How does a binder grip a surface where oily side chains, which favor burial, lie among polar groups that need partners once water is displaced? That is the problem posed by this largely helical site on a stress responsive A/B barrel domain-containing protein. Our binder is a nanobody, numbered sequentially along its chain, as is the target. All structures and outcomes here are computed from modelled interfaces, not measured.

The target sequence: MITHIVFFKLMDRSSRNIEKARDVLLSMSGKIPQLRHLEVGVDVLRSERSYDLALVTKFDSLEDLQAYQAHPVHVDVTKYIASVIESAVAVDYESEI

The starting nanobody, our first running best: EVQLVESGGGLVQAGGSLRLSCAASGFTISGLTMTWYRQAPGKEREWVAAITYDDDTMYADSVKGRFTISRDNSKNTVYLQMNSLKPEDTAVYYCNVRRFGPDFEFDEYWGQGTQVTVSS

Co-folded model of the target and the binder:
């Protein structure tokens, strides 16, 4: 099992824009066969080092992660998200579940 | 070769207007997000305005109602119309493009900048 985590910081960090970005990420739910788990969290601590959103996704393999990344639904979501973020960072790791 | 060339900067009195242009070469701007940033001496670069891949526009609070971003795909050029200019708008203005990759990744390209100076 591969866990793929991405943190996003938005250009415009208003609650409205954060919620819209969250909804766009969640719109992938049920549309991508390789996507085993989808969680989108809005940061609640709002500290100096905090980002705005976390995306947590799970896949059976690195091959399935690559298929997800190339999927047309994901590509459309990427176009929107990459237009509104200041930055993103990611971690990818093997997990039992 | 990917290039962005800004022009249209200059000296203007407060309350005046300028129109900045950002001419792109080596790629087509249609379907890409284009952004204007600015940097005043001794300050961090700040985001000013963006026109998204699908032509939505966004503005920093400090410029809303005064600045308008637009593009002309036939000229491969992005514009920033700056009205009601204030001395606080004095900065070097940079054009930026994002070319999207997989998984929310993007490459960024920057122009060399054009100076805008607003005198009181």
């Amino acid at each position: 099992m591969i866990t793929h985590i991405v943190f996003f910081k938005l250009m415009d960090r208003s609650s409205r824009n954060i919620e819209k970005a969250r909804d766009v990420l969640l719109s992938m739910s049920g549309k991508i066969p390789q996507l085993r788990h989808l969680e989108v969290g809005v940061d609640v601590l709002r500290s100096e080092r905090s980002y705005d959103l976390a995306l947590v996704t799970k896949f059976d393999s690195l091959e399935d992660l690559q298929a997800y990344q190339a999927h047309p639904v994901h590509v459309d979501v990427t176009k929107y998200i990459a237009s509104v973020i200041e930055s993103a960072v990611a971690v990818d790791y093997e997990s039992e579940i | 070769e990917v290039q962005l060339v800004e022009s249209g900067g200059g000296l203007v009195q407060a309350g005046g207007s300028l129109r900045l242009s950002c001419a792109a070469s080596g790629f087509t701007i249609s379907g890409l997000t284009m952004t204007w940033y600015r940097q005043a001496p001794g300050k961090e670069r700040e985001w000013v305005a963006a026109i998204t891949y699908d032509d939505d526009t966004m503005y920093a609070d400090s410029v809303k109602g005064r600045f308008t971003i637009s593009r002309d795909n036939s000229k491969n050029t992005v514009y920033l119309q700056m009205n009601s200019l204030k001395p606080e708008d004095t900065a070097v203005y940079y054009c930026n493009v994002r070319r999207f990759g997989p998984d929310f990744e993007f490459d960024e390209y920057w122009g060399q900048g054009t100076q805008v100076t607003v005198s009181s």

## Step 1: Two CDR3 neighbors

How should the D103L, F104P variant rank against the running best? Below it, in predicted binding. The binder's Asp103 hydrogen-bonds to target His4, while its Phe104 nestles among target residues including Phe8, Leu25, Leu55 and Ile81. The variant cannot be placed reliably. Proline could hardly fill that pocket, a plausible cause, though both changes come together.

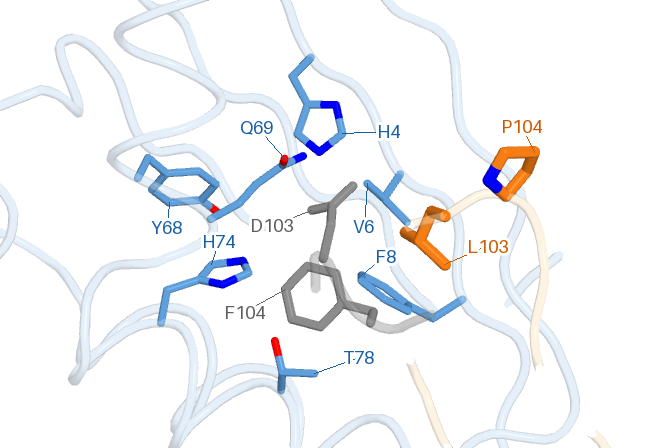
F104P and D103L overlaid on the earlier pose near target His4, Phe8 and His74, with old side chains gray, new ones orange and target residues blue. Only one of the repeated predictions is pictured each time, with dashes for its possible hydrogen bonds; the description keeps to bonds found in a majority of the models.

## Step 2: Positions 34 and 52

Does the M34S, T52I variant bind less well than the running best? No, it is predicted to bind far better. Position 34 in CDR1 has no lasting target contact either way. In CDR2, Ile52 rests against target Ser83 as threonine did, with a greasier surface, and binder Phe106 gains contact with target Ala82. These modest shifts hardly explain so large a gain. Both changes carry forward.

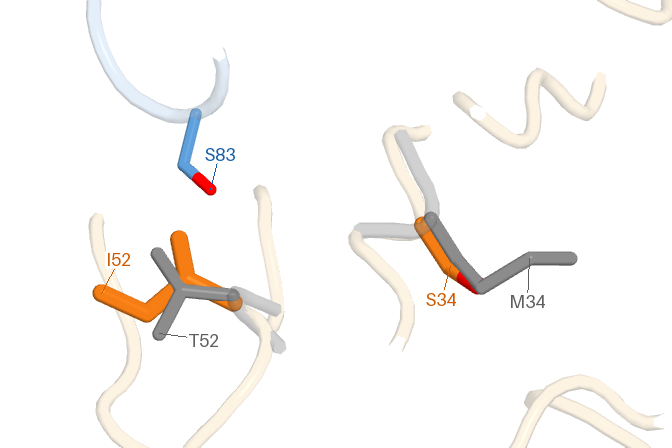
T52I and M34S, shown with target Ser83.

## Step 3: A ring and a charge

Is Y53M with R98Y harmful or helpful to the complex? Very harmful, the prediction says. The binder's Tyr53 lies against target Lys79 and Tyr80, and its Arg98 hydrogen-bonds to the backbone of target Ala82 and Ile85. No dependable pose emerges. Tyrosine probably cannot imitate arginine's fan of hydrogen-bond donors, and losing the ring at 53 may also matter.

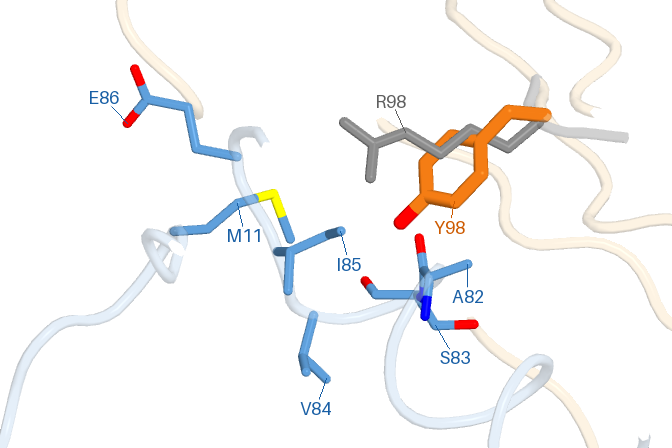
R98Y overlaid on the earlier pose near target Ala82, Ile85 and Glu86.

## Step 4: Rings along CDR3

If you tried G101Y, D103H, F104Y and E105F, what would you anticipate? A steep predicted decline. The binder's Gly101 and Glu105 only graze the target, but Asp103 bonds to target His4 and Phe104 fills the pocket. The variant's placement is uncertain; so many rings may crowd the loop.

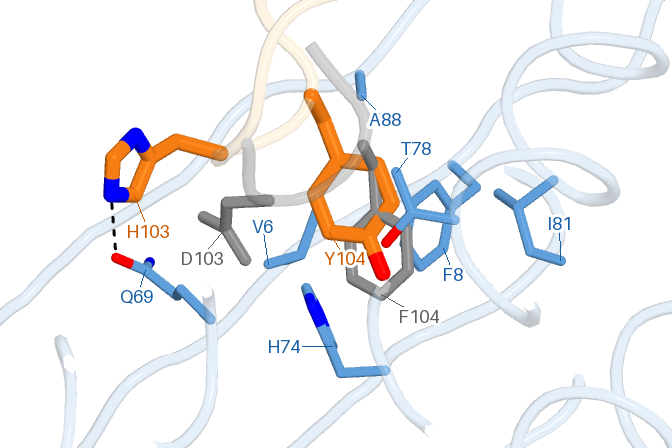
F104Y and D103H near target Phe8, Gln69 and His74.

## Step 5: Across all three loops

Where should T33Y, D54G, F100P and D103L together rank? Above the running best, by prediction. The binder's Tyr33 gives up threonine's hydrogen bond to target Ser83, but bonds to the backbone of Lys79 and covers Lys79, Ala82 and Ser83. Leu103 trades the bond to target His4 for contact with Tyr68 and a backbone bond to His74. Pro100 keeps only target Lys79, and Gly54 stays clear.

Broader coverage may explain the gain, though no single change can claim it. All four carry forward, and leucine's success here points toward F104P as the trouble in step 1.

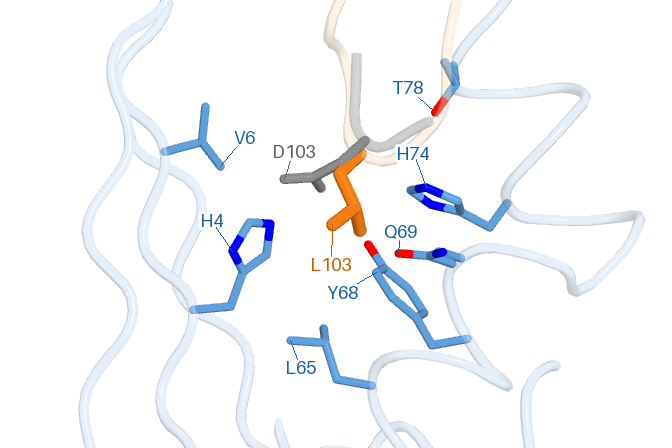
D103L among target His4, Tyr68, Gln69 and His74.

## Step 6: Tryptophans and an acid

Does the Y33D, Y53W, P102Y, F104W variant bind less well? Yes, far less well in the prediction, with no trustworthy pose. Aspartate lacks the reach of binder Tyr33, while larger rings replace Tyr53, Pro102 (beside target Gln69) and Phe104. Lost coverage and crowding are both possible.

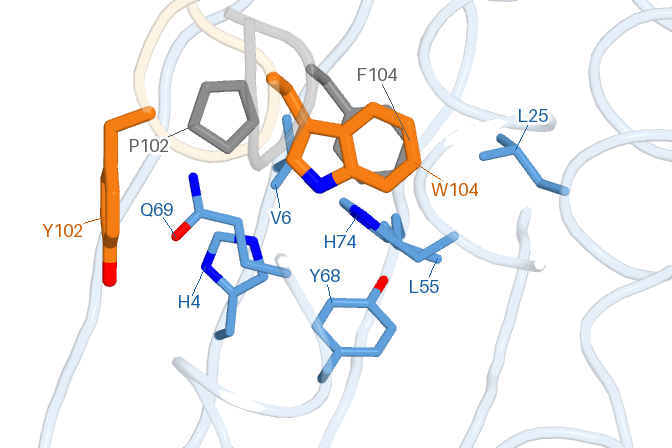
F104W and P102Y near target Leu25, Leu55 and Gln69.

## Step 7: Moving positive charge

Is the combination Y33K, Y53R, R98T and F104L harmful or helpful? It is predicted to be very harmful, and its pose is unresolved. Positive charges replace the binder's rings beside target Lys79, possibly repelling it. Threonine is also much shorter than Arg98, and leucine offers the pocket less bulk than Phe104.

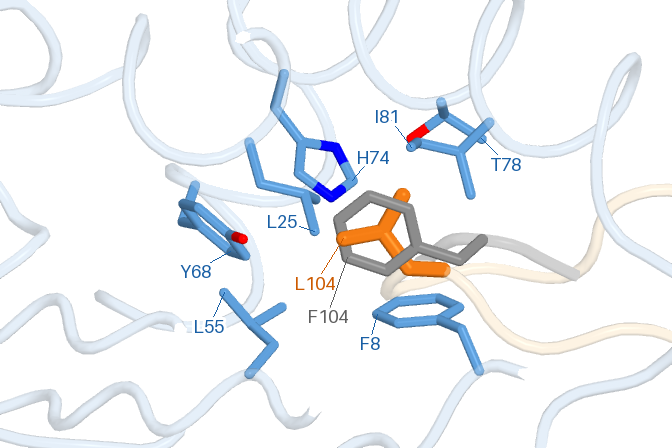
F104L among target Phe8, Leu25, Leu55 and Ile81.

## Step 8: CDR2 and CDR3 together

What would you expect from I52T, Y53W, R98W and G101H? A large predicted decline. The binder loses Ile52 beside target Ser83, enlarges Tyr53 and Gly101, and gives up the arginine that bonds to the backbone of target Ala82, Ile85 and Glu86. That last loss is a reasonable suspect, but no reliable pose is available to check.

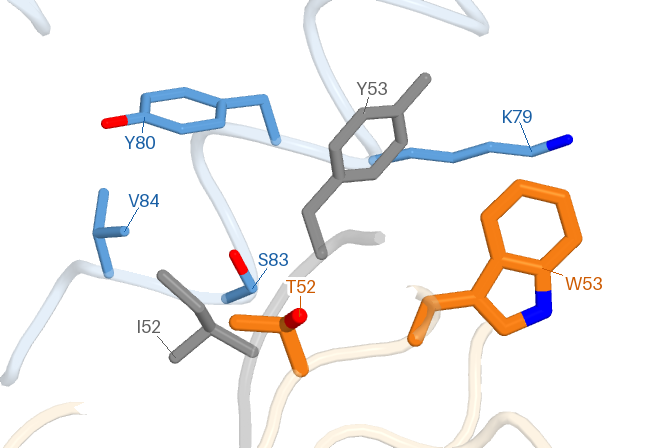
Y53W and I52T overlaid on the earlier pose near target Lys79, Tyr80 and Ser83.

## Step 9: Polar groups at 33 and 103

How should Y33E with L103N rank? Far below the running best in computed binding. The binder's Glu33 retains only target Ser83, losing Lys79 despite its opposite charge. Asn103 hydrogen-bonds to target Gln69 but loses Tyr68 and His74. A new hydrogen bond apparently need not repay lost coverage.

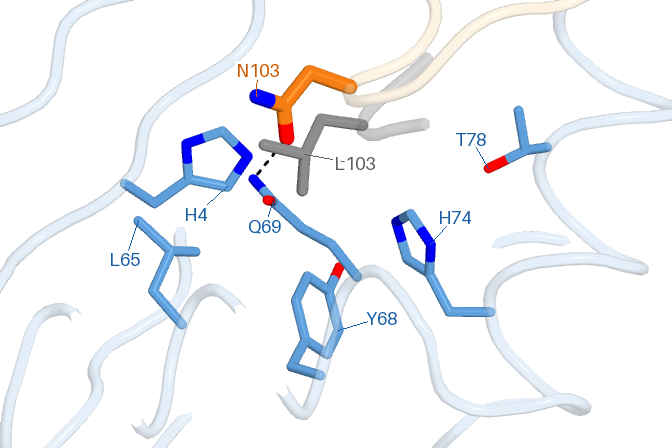
L103N near target Tyr68, Gln69 and His74.

## Step 10: Reversions and a hydroxyl

Does the Y33T, T57L, L103D, F104Y variant bind less well? Yes, it is predicted to be weaker. The binder's Tyr104 keeps the pocket and adds a hydrogen bond to target His74, so the hydroxyl can fit. But Thr33 reaches only target Ser83 and Asp103 merely brushes its neighbors, which may explain the decline. Position 57 stays off the interface.

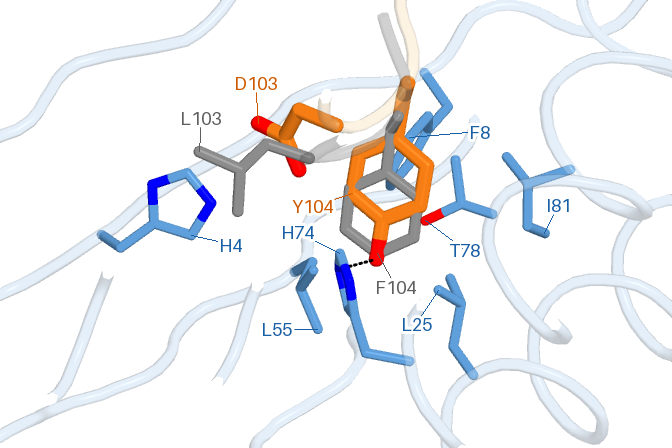
F104Y and L103D near target His4, Phe8 and His74.

## Step 11: One smaller, one larger

Is I52S with L103W harmful or helpful? Very harmful, as modelled. The binder's Ser52 scarcely reaches target Ser83. Trp103 meets target His4, Leu65 and Gln69 but loses Tyr68 and His74. The unchanged binder Tyr33 also loses target Lys79 and Ala82, suggesting the whole binder shifts.

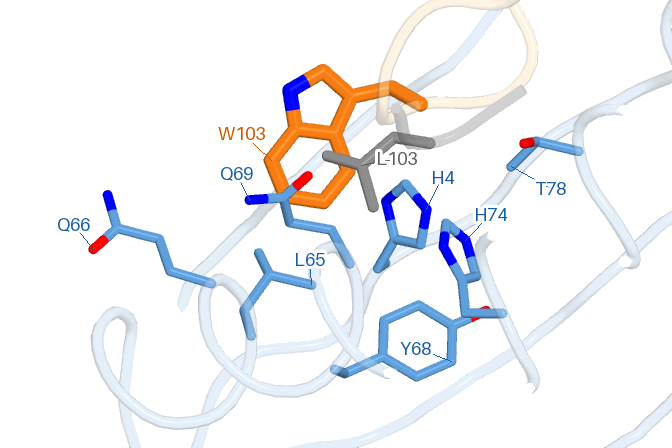
L103W near target His4, Leu65 and Gln69.

## Step 12: Larger rings

If you tried Y33W and P100Y, what would you anticipate? A sharp predicted decline. The binder's Trp33 covers the same residues as tyrosine but lacks its hydrogen bond to the target's Lys79 backbone. Tyr100 still meets Lys79, yet binder Pro102 and Leu103 lose contacts, hinting that CDR3 moves.

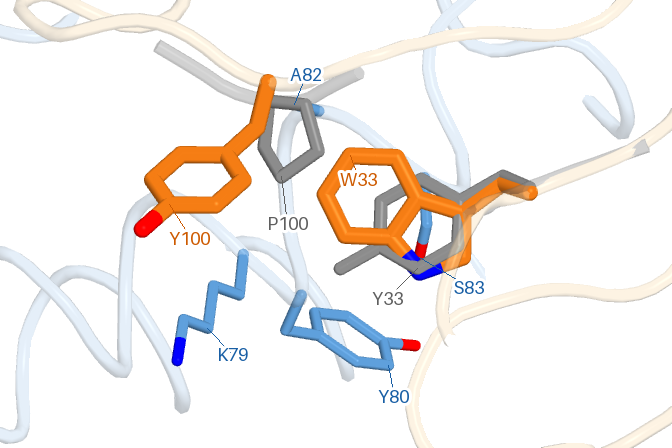
Y33W and P100Y beside target Lys79, Ala82 and Ser83.

## Step 13: Reversions and an arginine

Where should Y33T, P100F, L103D and F106R rank? Far below the running best, by prediction. The binder's Asp103 hydrogen-bonds to target His4 and Gln69, Arg106 bonds to the backbone of Ile85 and Glu86, and Phe100 spreads over Ala82 and Ser83. However, Thr33 loses target Lys79, and both Arg98 and position 106 lose target Ala82. Perhaps the new polar bonds barely repay the cost of shedding water.

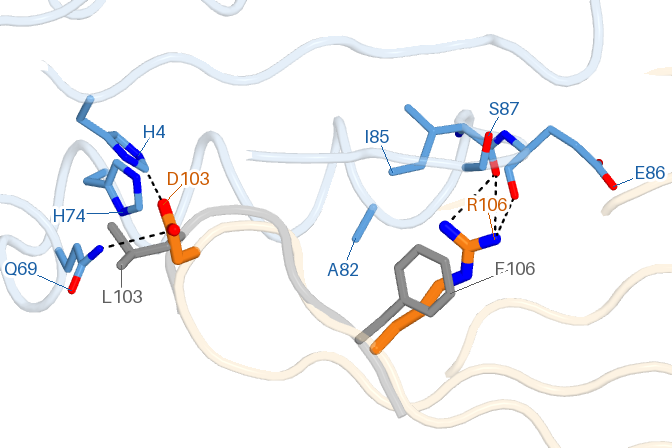
L103D and F106R with target His4, Gln69, Ile85 and Glu86.

## Step 14: Similar chemistry

Does Y33L with R98K bind less well? Yes, predicted binding drops. The binder's Leu33 touches only target Ser83. Lys98 keeps arginine's charge but loses its bonds to the target backbone, suggesting that donor geometry matters beyond charge.

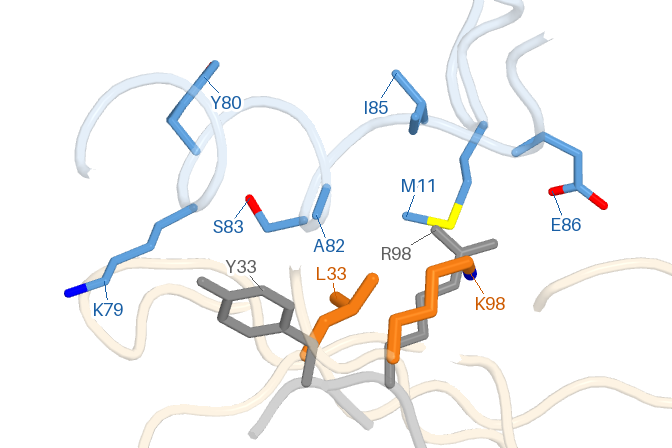
Y33L and R98K near target Lys79, Ala82, Ser83 and Ile85.

## Step 15: Positions 58 and 102

Is M58V with P102N harmful or helpful? Harmful, in the prediction. The binder's shorter Val58 no longer reaches target Met11. Asn102 still meets target Gln69, but neighboring Leu103 loses its backbone bond to target His74, possibly because proline held the loop in shape.

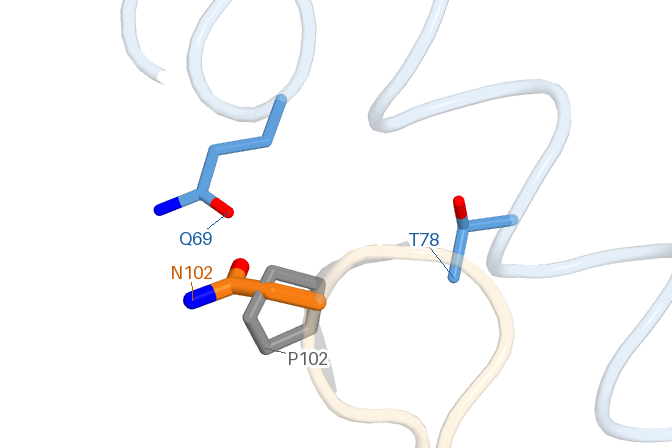
P102N near target Gln69 and Thr78.

## Step 16: Within CDR1

What would you expect from Y33S and T35D? A large predicted decline, with no settled pose. Serine removes the binder's ring over target Lys79, and Asp35 puts a charge where threonine grazed the oily target Met11. Either could be costly.

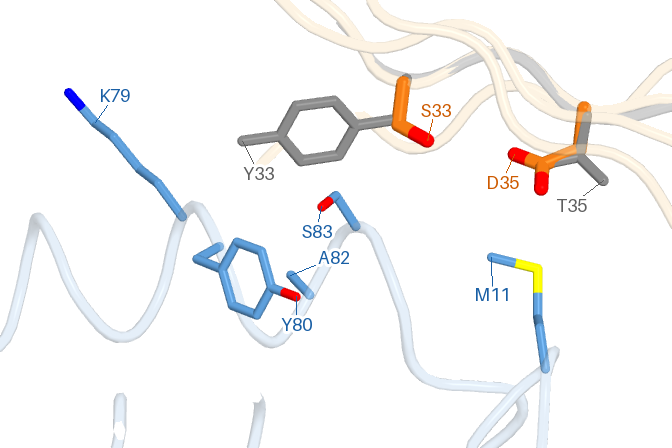
Y33S and T35D overlaid on the earlier pose near target Met11, Lys79 and Ser83.

## Step 17: The interface edge

How should G101L with E105R rank? Above the running best in predicted binding. Before and after, binder position 101 only skims target Thr78, and 105 only skims target Ala82. Contacts do not explain the gain; loop stiffness or overall charge might. Both changes carry forward.

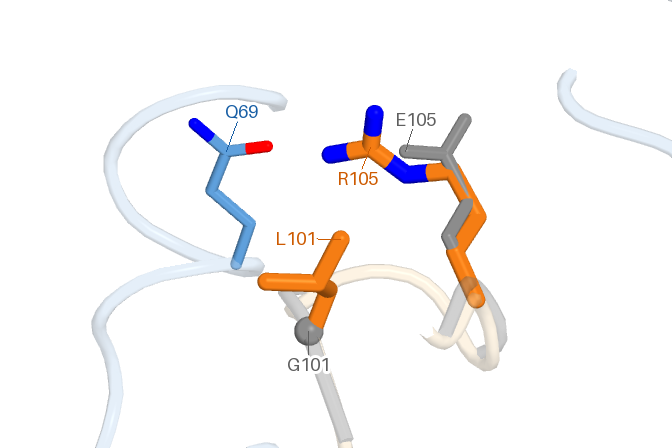
E105R and G101L, shown with target Gln69.

## What this target wants

The overall best carries T33Y, M34S, T52I, D54G, F100P, G101L, D103L and E105R. It is predicted to bind far better than the start, through a confidently modelled interface.

Its sequence: EVQLVESGGGLVQAGGSLRLSCAASGFTISGLYSTWYRQAPGKEREWVAAIIYGDDTMYADSVKGRFTISRDNSKNTVYLQMNSLKPEDTAVYYCNVRRPLPLFRFDEYWGQGTQVTVSS

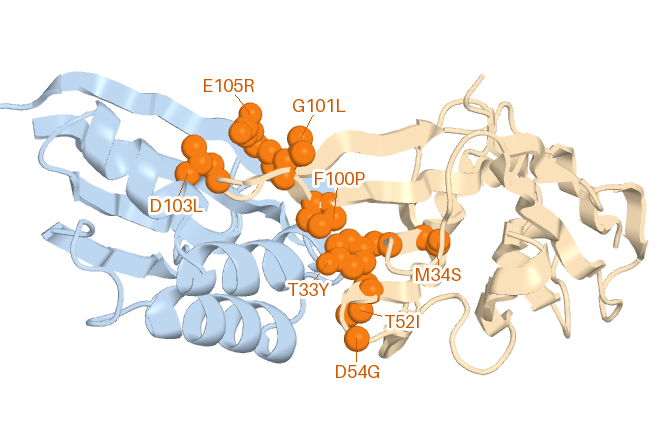
The final complex, with the target pale blue, the binder pale orange and side chains that differ from the start as orange spheres.

The predictions favor a binder with Phe104 in the pocket lined by target Phe8, Leu25, Leu55 and Ile81, and a medium-sized nonpolar Leu103 against target Tyr68. They favor Tyr33, whose ring and hydroxyl together suit the target helix around Lys79, with Tyr53 and Ile52 alongside, and Arg98 donating hydrogen bonds to the backbone of target Ala82, Ile85 and Glu86. Supporting contacts come from binder Trp47 and Met58 at target Met11, Tyr37 at Glu86, Phe106 at Ile85, and the prolines at 100 and 102.

They disfavor shrinking or charging binder position 33, replacing Arg98, greatly resizing Phe104, and trading nonpolar coverage for extra polar bonds. Because every step combines changes, these preferences remain inferences from recurring patterns.